The target is a putative pre-16S rRNA nuclease from a Chloroflexota bacterium.

Target sequence: MALDLGERRIGLAVSGPGSLVLPSGHLLRSKLNEDVQQVLTVARDKSVEGFVVGIPYSLDGAEGVQAKRALGFVKSLEKHTDLPVFSMDERFTSVEAEGLLREAGHQPSRQKGTVDETAAMLILQRFLEQQGE

Starting binder sequence: SEEEEEEIKEEIIEIFEELAQSGNKELARIVLRLFARRHKGDPSAREILELIAERNPDLKDVIREILEEQ

Predicted structure:
């Protein structure tokens, strides 16, 4: 399961049959421990085999405040599951997500949840592409 | 096995039928584009895309566009 950690929402994506990349909705953010428990609940319901968390590094590759918060989420998630937890660089995922949404006819002002799921799908897509190496 | 491959193919087609009917056609189109990108040049994936287009008229134009880009 891939996670796009936003300020208000966590975008979710899962793999399906034939490693198909699928949207899986979003979660409303609260406190760290509550967010981790919601993620684990969805992961159990979806029978996922692992997690991929997007890390919003600064454009120069540095760990800014948001990247450090995302890495903290990874550590908390690792403490509460035996499933593997991976990190993915998501510096350019937002630009690609916007491009895919425009190609699909998305109206950016109307469907925020679609953006979150699209970003999560791109994280999962890139992770699976690296695994194919 | 050949039986497992046919089951996976039909499961993928059913997923796209559900996505097309969900009213979130933007997500269905995104999922299609990501699938096509990962499986570029795969004859089995091309067959799946053609079957999805045949069964889902609303996705026919985007699938034709995807196949022309390859």
């Amino acid at each position: 399961m891939a996670l796009d950690l936003g300020e208000r929402r966590i975008g979710l994506a899962v793999s399906g049959p034939g490693s198909l990349v699928l949207p899986s909705g979003h979660l409303l953010r609260s406190k760290l421990n509550e967010d981790v428990q919601q993620v684990l609940t969805v992961a159990r319901d979806k029978s996922v085999e692992g997690f991929v968390v997007g890390i919003p590094y600064s454009l120069d590759g540095a760990e800014g405040v948001q990247a450090k918060r995302a890495l903290g989420f990874v550590k908390s998630l690792e403490k509460h599951t035996d499933l593997p937890v991976f990190s993915m660089d998501e510096r350019f995922t937002s630009v690609e997500a916007e491009g895919l949404l425009r190609e699909a006819g998305h109206q950016p002002s109307r469907q925020k949840g679609t953006v979150d799921e699209t970003a999560a799908m791109l994280i999962l897509q890139r992770f699976l592409e690296q695994q194919g190496e | 096995s050949e039986e497992e491959e046919e089951e996976i193919k039909e499961e993928i087609i059913e997923i796209f039928e559900e996505l097309a009917q969900s009213g979130n056609k933007e997500l269905a189109r995104i999922v299609l584009r990501l699938f096509a990108r990962r499986h570029k040049g795969d004859p089995s994936a091309r067959e799946i895309l053609e079957l999805i287009a045949e069964r889902n008229p609303d996705l026919k134009d985007v699938i034709r566009e995807i196949l022309e880009e390859q």

All structures and binding outcomes here come from a structure prediction model, and none has been measured.

Does L27E/R29V/L34M in the binder favour or disfavour predicted binding to the target?

It disfavours binding in the model, so the starting design remains the incumbent. Binder L27 rests against the target's P23, T114 and E117, whereas glutamate keeps P23 and brings a negative charge close to E117. V29 still meets target A104, and M34 reaches target L100 and L122 but loses a backbone hydrogen bond to Q125. Charge repulsion is a plausible cause, though the changes are not tested separately.

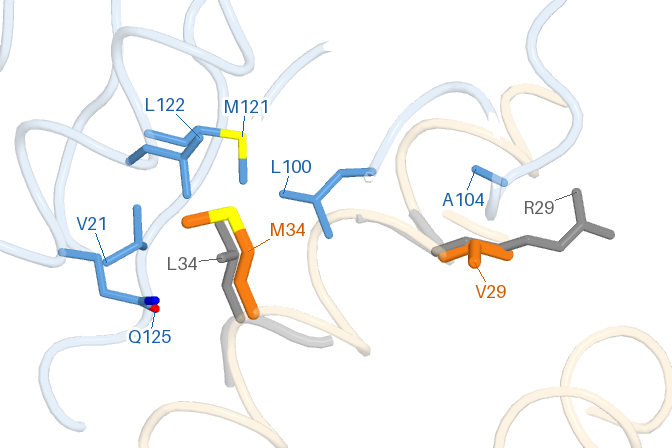
L34M and R29V near target L100, A104, M121 and Q125, with old side chains in gray, new ones in orange and target residues in blue. Here and below, any dashes link polar atoms that lie close in one sampled model; some don't hold up in repeat predictions, and the text doesn't count them.

Is predicted binding increased, decreased or unchanged by I15K/R38K?

It is about unchanged, and the incumbent stays. Binder K15 keeps the target's P17 and L22 but lets go of L20. K38 lacks the arginine's hydrogen bond to the backbone of target S19 and only grazes Q125 and L128. New contacts elsewhere, including a salt bridge from binder R37 to target E103, may offset these losses.

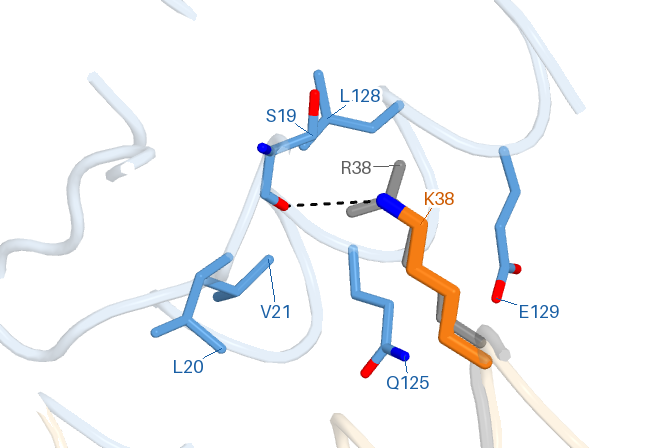
R38K beside target S19, Q125, L128 and E129.

Would L34F make the binder better?

Probably not; the prediction is worse. Leucine lies against the target's M121 and Q125, and the larger ring also reaches V21, L100, T118 and L122. However, the backbone hydrogen bond to Q125 disappears, and binder E26 and L27 lose some of their contacts. The ring may gain its extra surface by unsettling the rest of the binder's second helix.

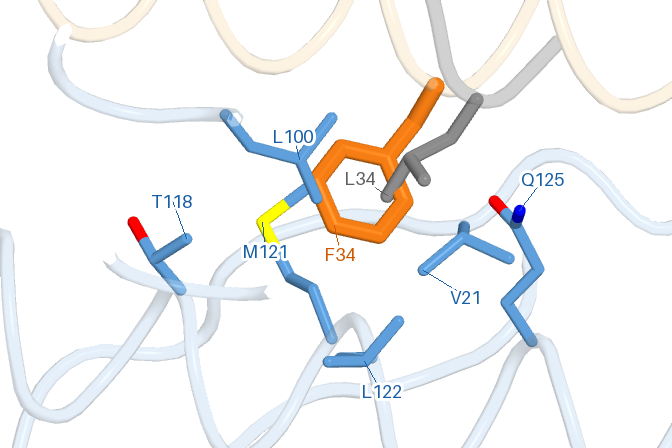
L34F among target V21, L100, T118, M121, L122 and Q125.

True or false: E11Q/F16I would boost the binder's predicted affinity?

True, modelled affinity goes up, and this mutant becomes the incumbent. Both positions lie in the first helix and keep their partners, Q11 against target P17 and I16 against target L20. Around them, binder L19 gains target P23, while binder V31 moves from P23 to L22. A smaller hydrophobic side chain at 16 may let the helices settle differently, but removing the charge at 11 could also contribute.

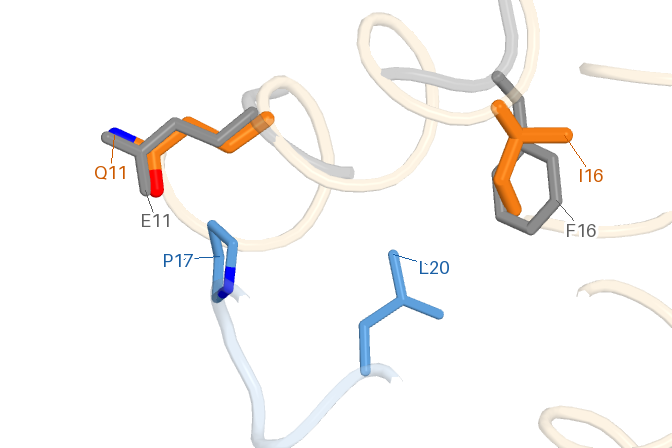
E11Q and F16I with target P17 and L20.

Is R33K/L34F expected to favour or disfavour binding?

It is expected to disfavour it. Binder K33 preserves the salt bridge to target E103, while F34 again trades its backbone hydrogen bond to target Q125 for wider hydrophobic contact. Binder I16 also leaves target L20, and binder E26 loses its hydrogen bonding to target H106. Given its earlier result alone, phenylalanine is the likelier cause.

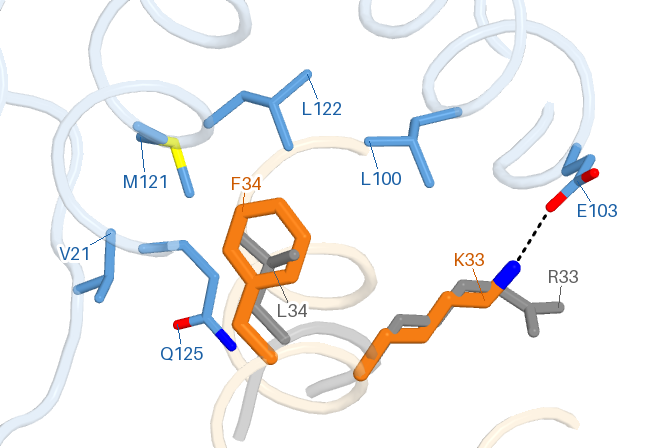
L34F and R33K near target L100, E103, M121 and Q125.

How does L27R/I30L/R38L leave computed binding: increased, decreased or unchanged?

Computed binding is decreased. Binder R27 gains a salt bridge to target E117 but leaves T114, and binder L30 no longer reaches target L101. Leucine at 38 cannot supply the arginine's hydrogen bond to the backbone of target S19, and the bridge from binder R33 to target E103 goes too. Losses spread along the second helix seem to outweigh the new charge pair.

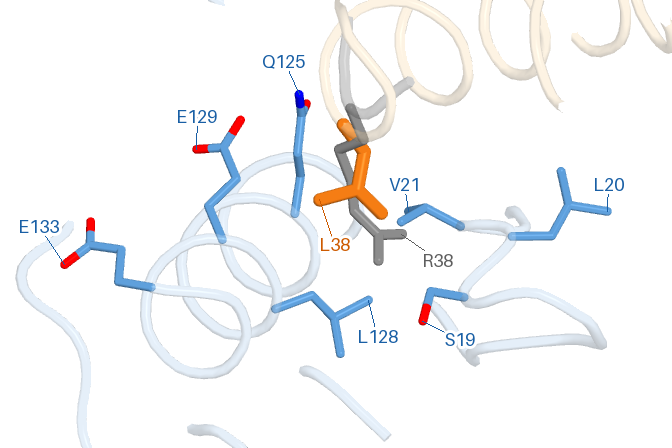
R38L beside target S19, Q125, L128 and E129.

Would L19M/V31S/H39K improve the binder?

Probably, yes; it is predicted to be better and becomes the incumbent. Binder V31 lies against the target's L20 and L22, whereas serine forms a hydrogen bond to the backbone of target V21. Binder M19 keeps target P23, and position 39 still only brushes target G18. A small hydroxyl pairing with a strand's backbone is an appealing explanation, although no mutant isolates it.

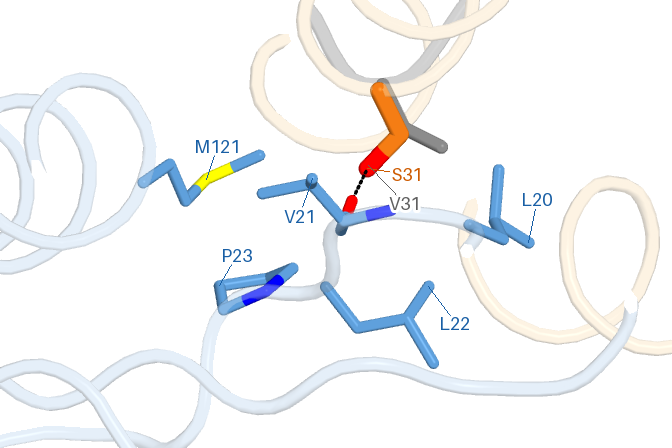
V31S alongside target L20, V21, L22 and P23.

True or false: E26A would raise the modelled affinity?

False; predicted affinity stays about level, and glutamate is retained. In the incumbent, binder E26 touches the target's A104 and H106 without the hydrogen bonds it makes in the starting design. Alanine keeps the H106 contact, which suggests that the acidic group adds little here.

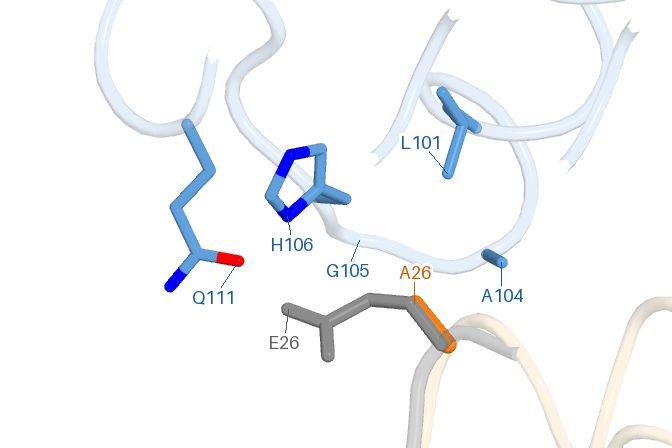
E26A near target A104, G105 and H106.

On this incumbent, does L34F favour or disfavour predicted binding?

It does neither in the model, so leucine stays. The ring adds the target's L100 and L122, and this time the backbone hydrogen bond to Q125 survives. Meanwhile, binder I30 loses target T118, and binder R37 loses its bridge to target E96. The surviving hydrogen bond may be why a change that hurts the starting design is tolerated here.

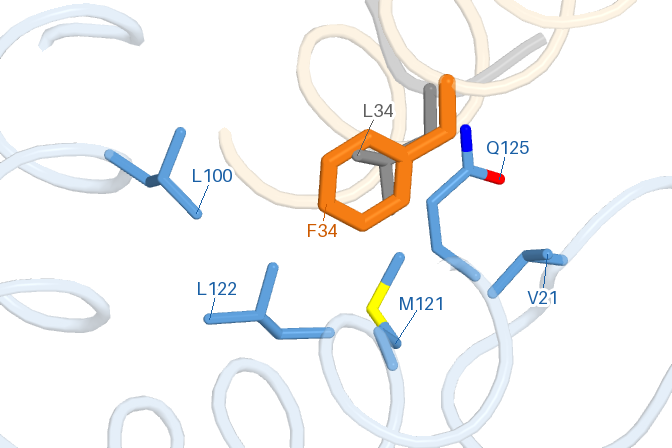
L34F among target V21, L100, M121, L122 and Q125.

Does Q11I/E26L increase predicted binding, decrease it or leave it unchanged?

It decreases predicted binding. Binder I11 sits against target P17 just as glutamine does. L26 keeps target A104 and exchanges H106 for L101 and G105. These contacts do not clearly explain the decline, and either change could be responsible.

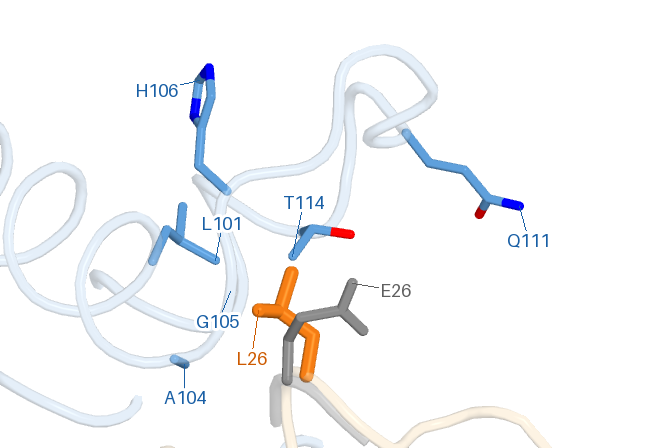
E26L near target L101, A104, G105 and H106.

Would I15F/E26Q/R38E make a better binder?

Probably not; it looks far worse in the model. Binder R38 hydrogen-bonds to the backbone of target S19 and lies along Q125, L128 and E129. Glutamate gives all of that up and puts its negative charge near E129. Binder F15 also loses target L20, while Q26 gains a hydrogen bond to the backbone of target G105. The charge reversal is the most obvious suspect, but the ring at 15 may share the blame.

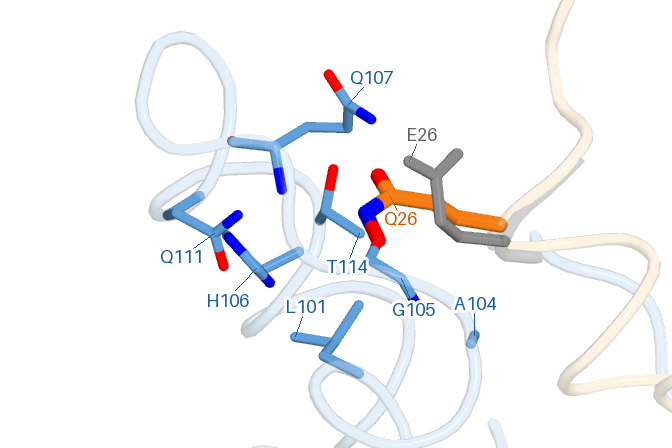
E26Q beside target A104, G105 and H106.

True or false: E26Y/K39G would strengthen computed affinity?

False; computed affinity goes down. Binder Y26 keeps the target's A104 and H106 and adds G105, while G39 loses only a glancing contact with target G18. The contacts offer little explanation. Glycine tends to destabilise helices and might loosen the second one, but its effect cannot be separated from the tyrosine's.

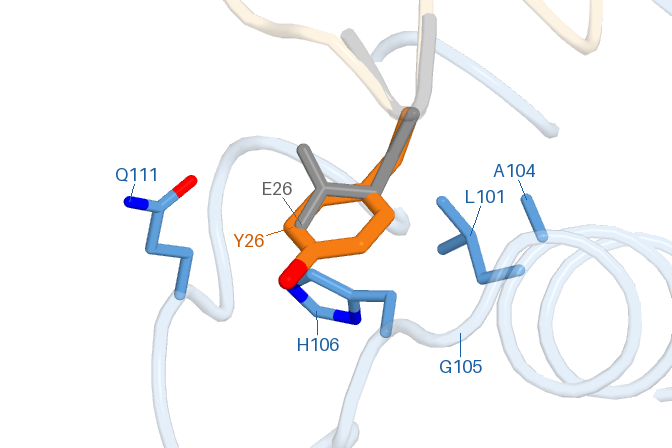
E26Y beside target A104, G105 and H106.

Does the model favour or disfavour binding with E26N/L34M/R37Q?

It does neither, and the incumbent stands. Binder N26 touches the same target residues as glutamate. M34 adds target L122 and preserves the backbone hydrogen bond to Q125, while Q37 gives up the salt bridge to target E96. Either these differences are minor or they cancel.

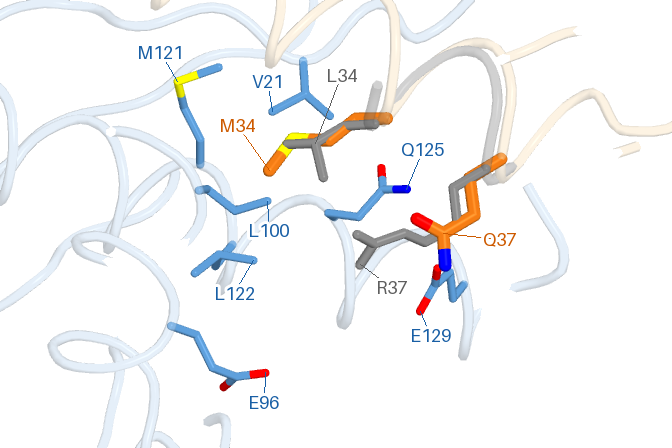
L34M and R37Q near target E96, M121, L122 and Q125.

With E26P/L34F/R37K, is expected binding increased, decreased or unchanged?

Expected binding is essentially unchanged, so nothing is carried forward. Even proline at binder position 26 maintains contact with target A104 and H106. F34 again widens its hydrophobic reach while keeping the backbone bond to target Q125, and K37 pairs with target E129 in place of E96. This fits the idea that larger residues at 34 are tolerated when that backbone bond holds.

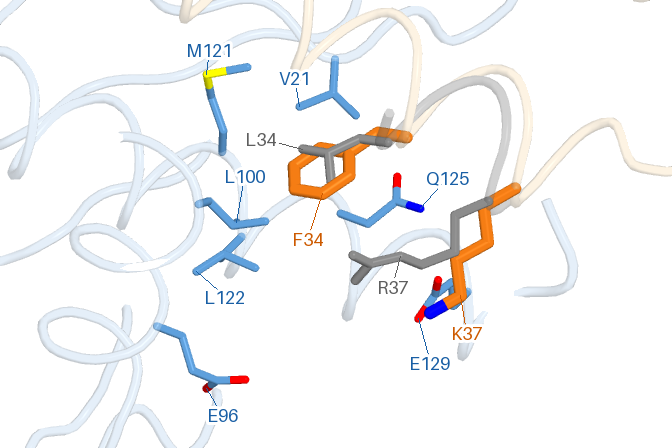
L34F and R37K near target E96, M121, Q125 and E129.

Would the binder be better with I15F/R38D?

Probably not; it is predicted to be far worse. The short aspartate loses the hydrogen bond to target S19 and makes only faint contact with S19, Q125 and E133. Binder F15 once more lacks the contact with target L20. Both large declines so far combine F15 with an acid at 38, so neither change is isolated, though much more contact is lost at 38.

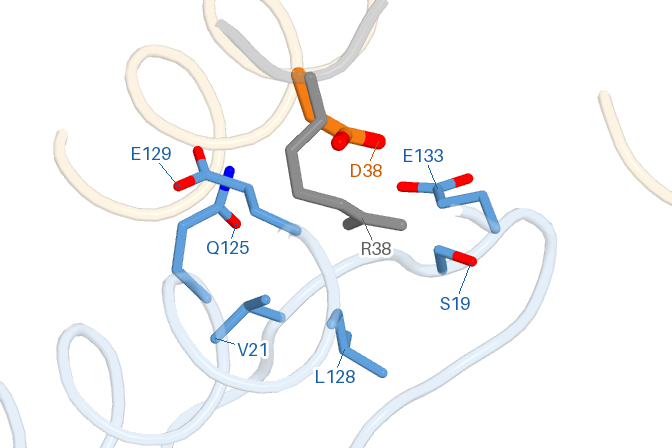
R38D beside target S19, Q125, E129 and E133.

True or false: R37K alone would lift predicted affinity?

False; it stays roughly level in the model, and arginine remains. The binder's lysine loses the salt bridge to target E96 and only skims Q125 and E129. Together with the mutant containing R37Q, this suggests that the bridge contributes little.

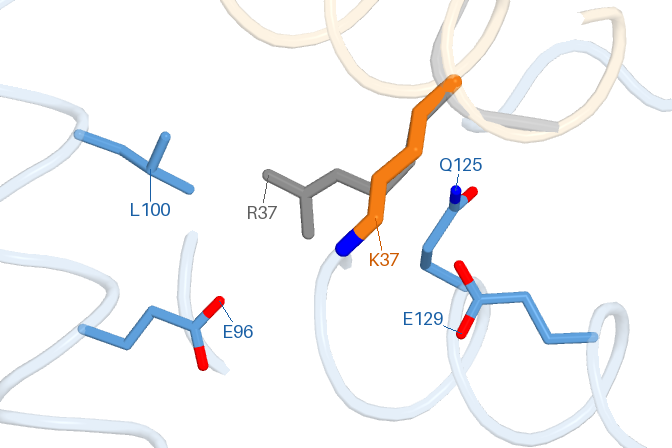
R37K near target E96, Q125 and E129.

Does R29I favour or disfavour modelled binding?

It favours modelled binding, and this mutant becomes the incumbent. Both side chains rest on target A104, and the only contact difference is that binder I15 loses target L20, so the contacts do not explain the gain. A compact hydrophobic residue may suit the alanine's methyl group better than a flexible, charged one. Valine at 29 appears earlier in a poorer mutant, where its companion changes could mask any benefit.

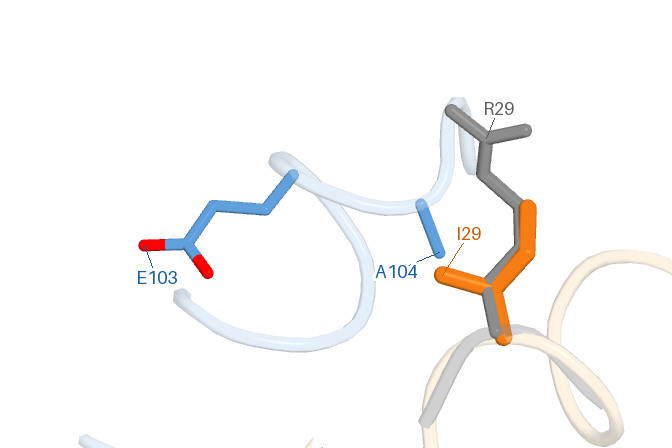
R29I beside target E103 and A104.

With I29 in place, is predicted binding increased, decreased or unchanged by R37K?

It is again about unchanged in the prediction, and the incumbent holds. Binder K37 gives up target E96 for fleeting contact with Q125 and E129, and binder R33 also loses its bridge to target E103. Neither charge pair appears essential.

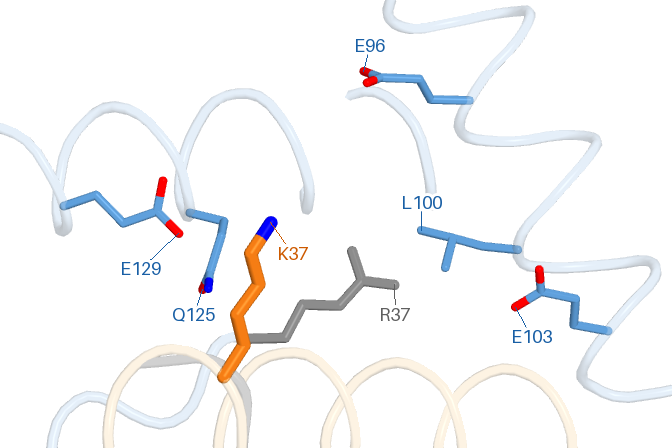
R37K with target E96, E103, Q125 and E129.

Would E26I make the binder better?

Probably not; the prediction looks unchanged, and glutamate stays. Isoleucine touches the same target residues, A104 and H106. As with alanine, removing the charge from this binder position seems to make little difference.

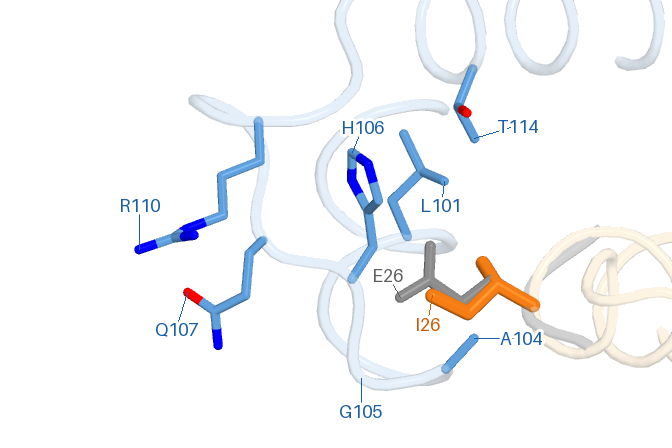
E26I near target A104, G105 and H106.

Which design comes out best overall?

It is the one carrying E11Q/F16I/L19M/R29I/V31S/H39K. It is predicted to be far better than the starting design, and its interface is modelled with confidence.

Final binder sequence: SEEEEEEIKEQIIEIIEEMAQSGNKELAIISLRLFARRKKGDPSAREILELIAERNPDLKDVIREILEEQ

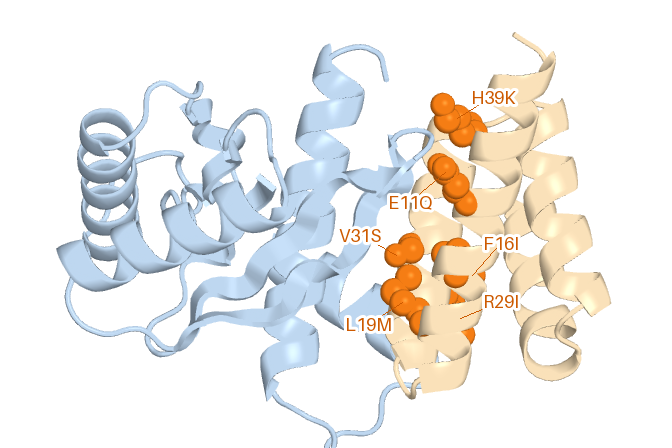
The whole final complex, with the target in pale blue, the binder in pale orange and side chains that differ from the start as orange spheres.

What does this target want from a binder?

The predictions favour hydrophobic cover for the target's strand residues P17, L20, L22 and P23. The binder supplies it through I8, I12, I15, I16 and M19 in the first helix, helped by Q11, and through L27 and F35 in the second. Within that surface, a small serine at 31 hydrogen-bonds to the backbone of target V21, although its benefit is seen only alongside other changes.

Against the target's helices, the predictions favour aliphatic side chains: binder I29 on target A104, binder I30 on target L100, L101, T118 and M121, and binder L34 on target M121 and Q125. At binder position 38 they favour a long, positive side chain. Arginine reaches the backbone of target S19 near the acidic E129 and E133, and lysine is tolerated in the one combination tried. Binder positions 26 and 37 accept several replacements without gain.

The main thing to avoid is an acid at binder position 38 together with phenylalanine at 15. Charged residues at 27 and glycine at 39 are also suspect, though each appears only in combination. Phenylalanine at 34 touches more of the target, yet is at best neutral for predicted binding.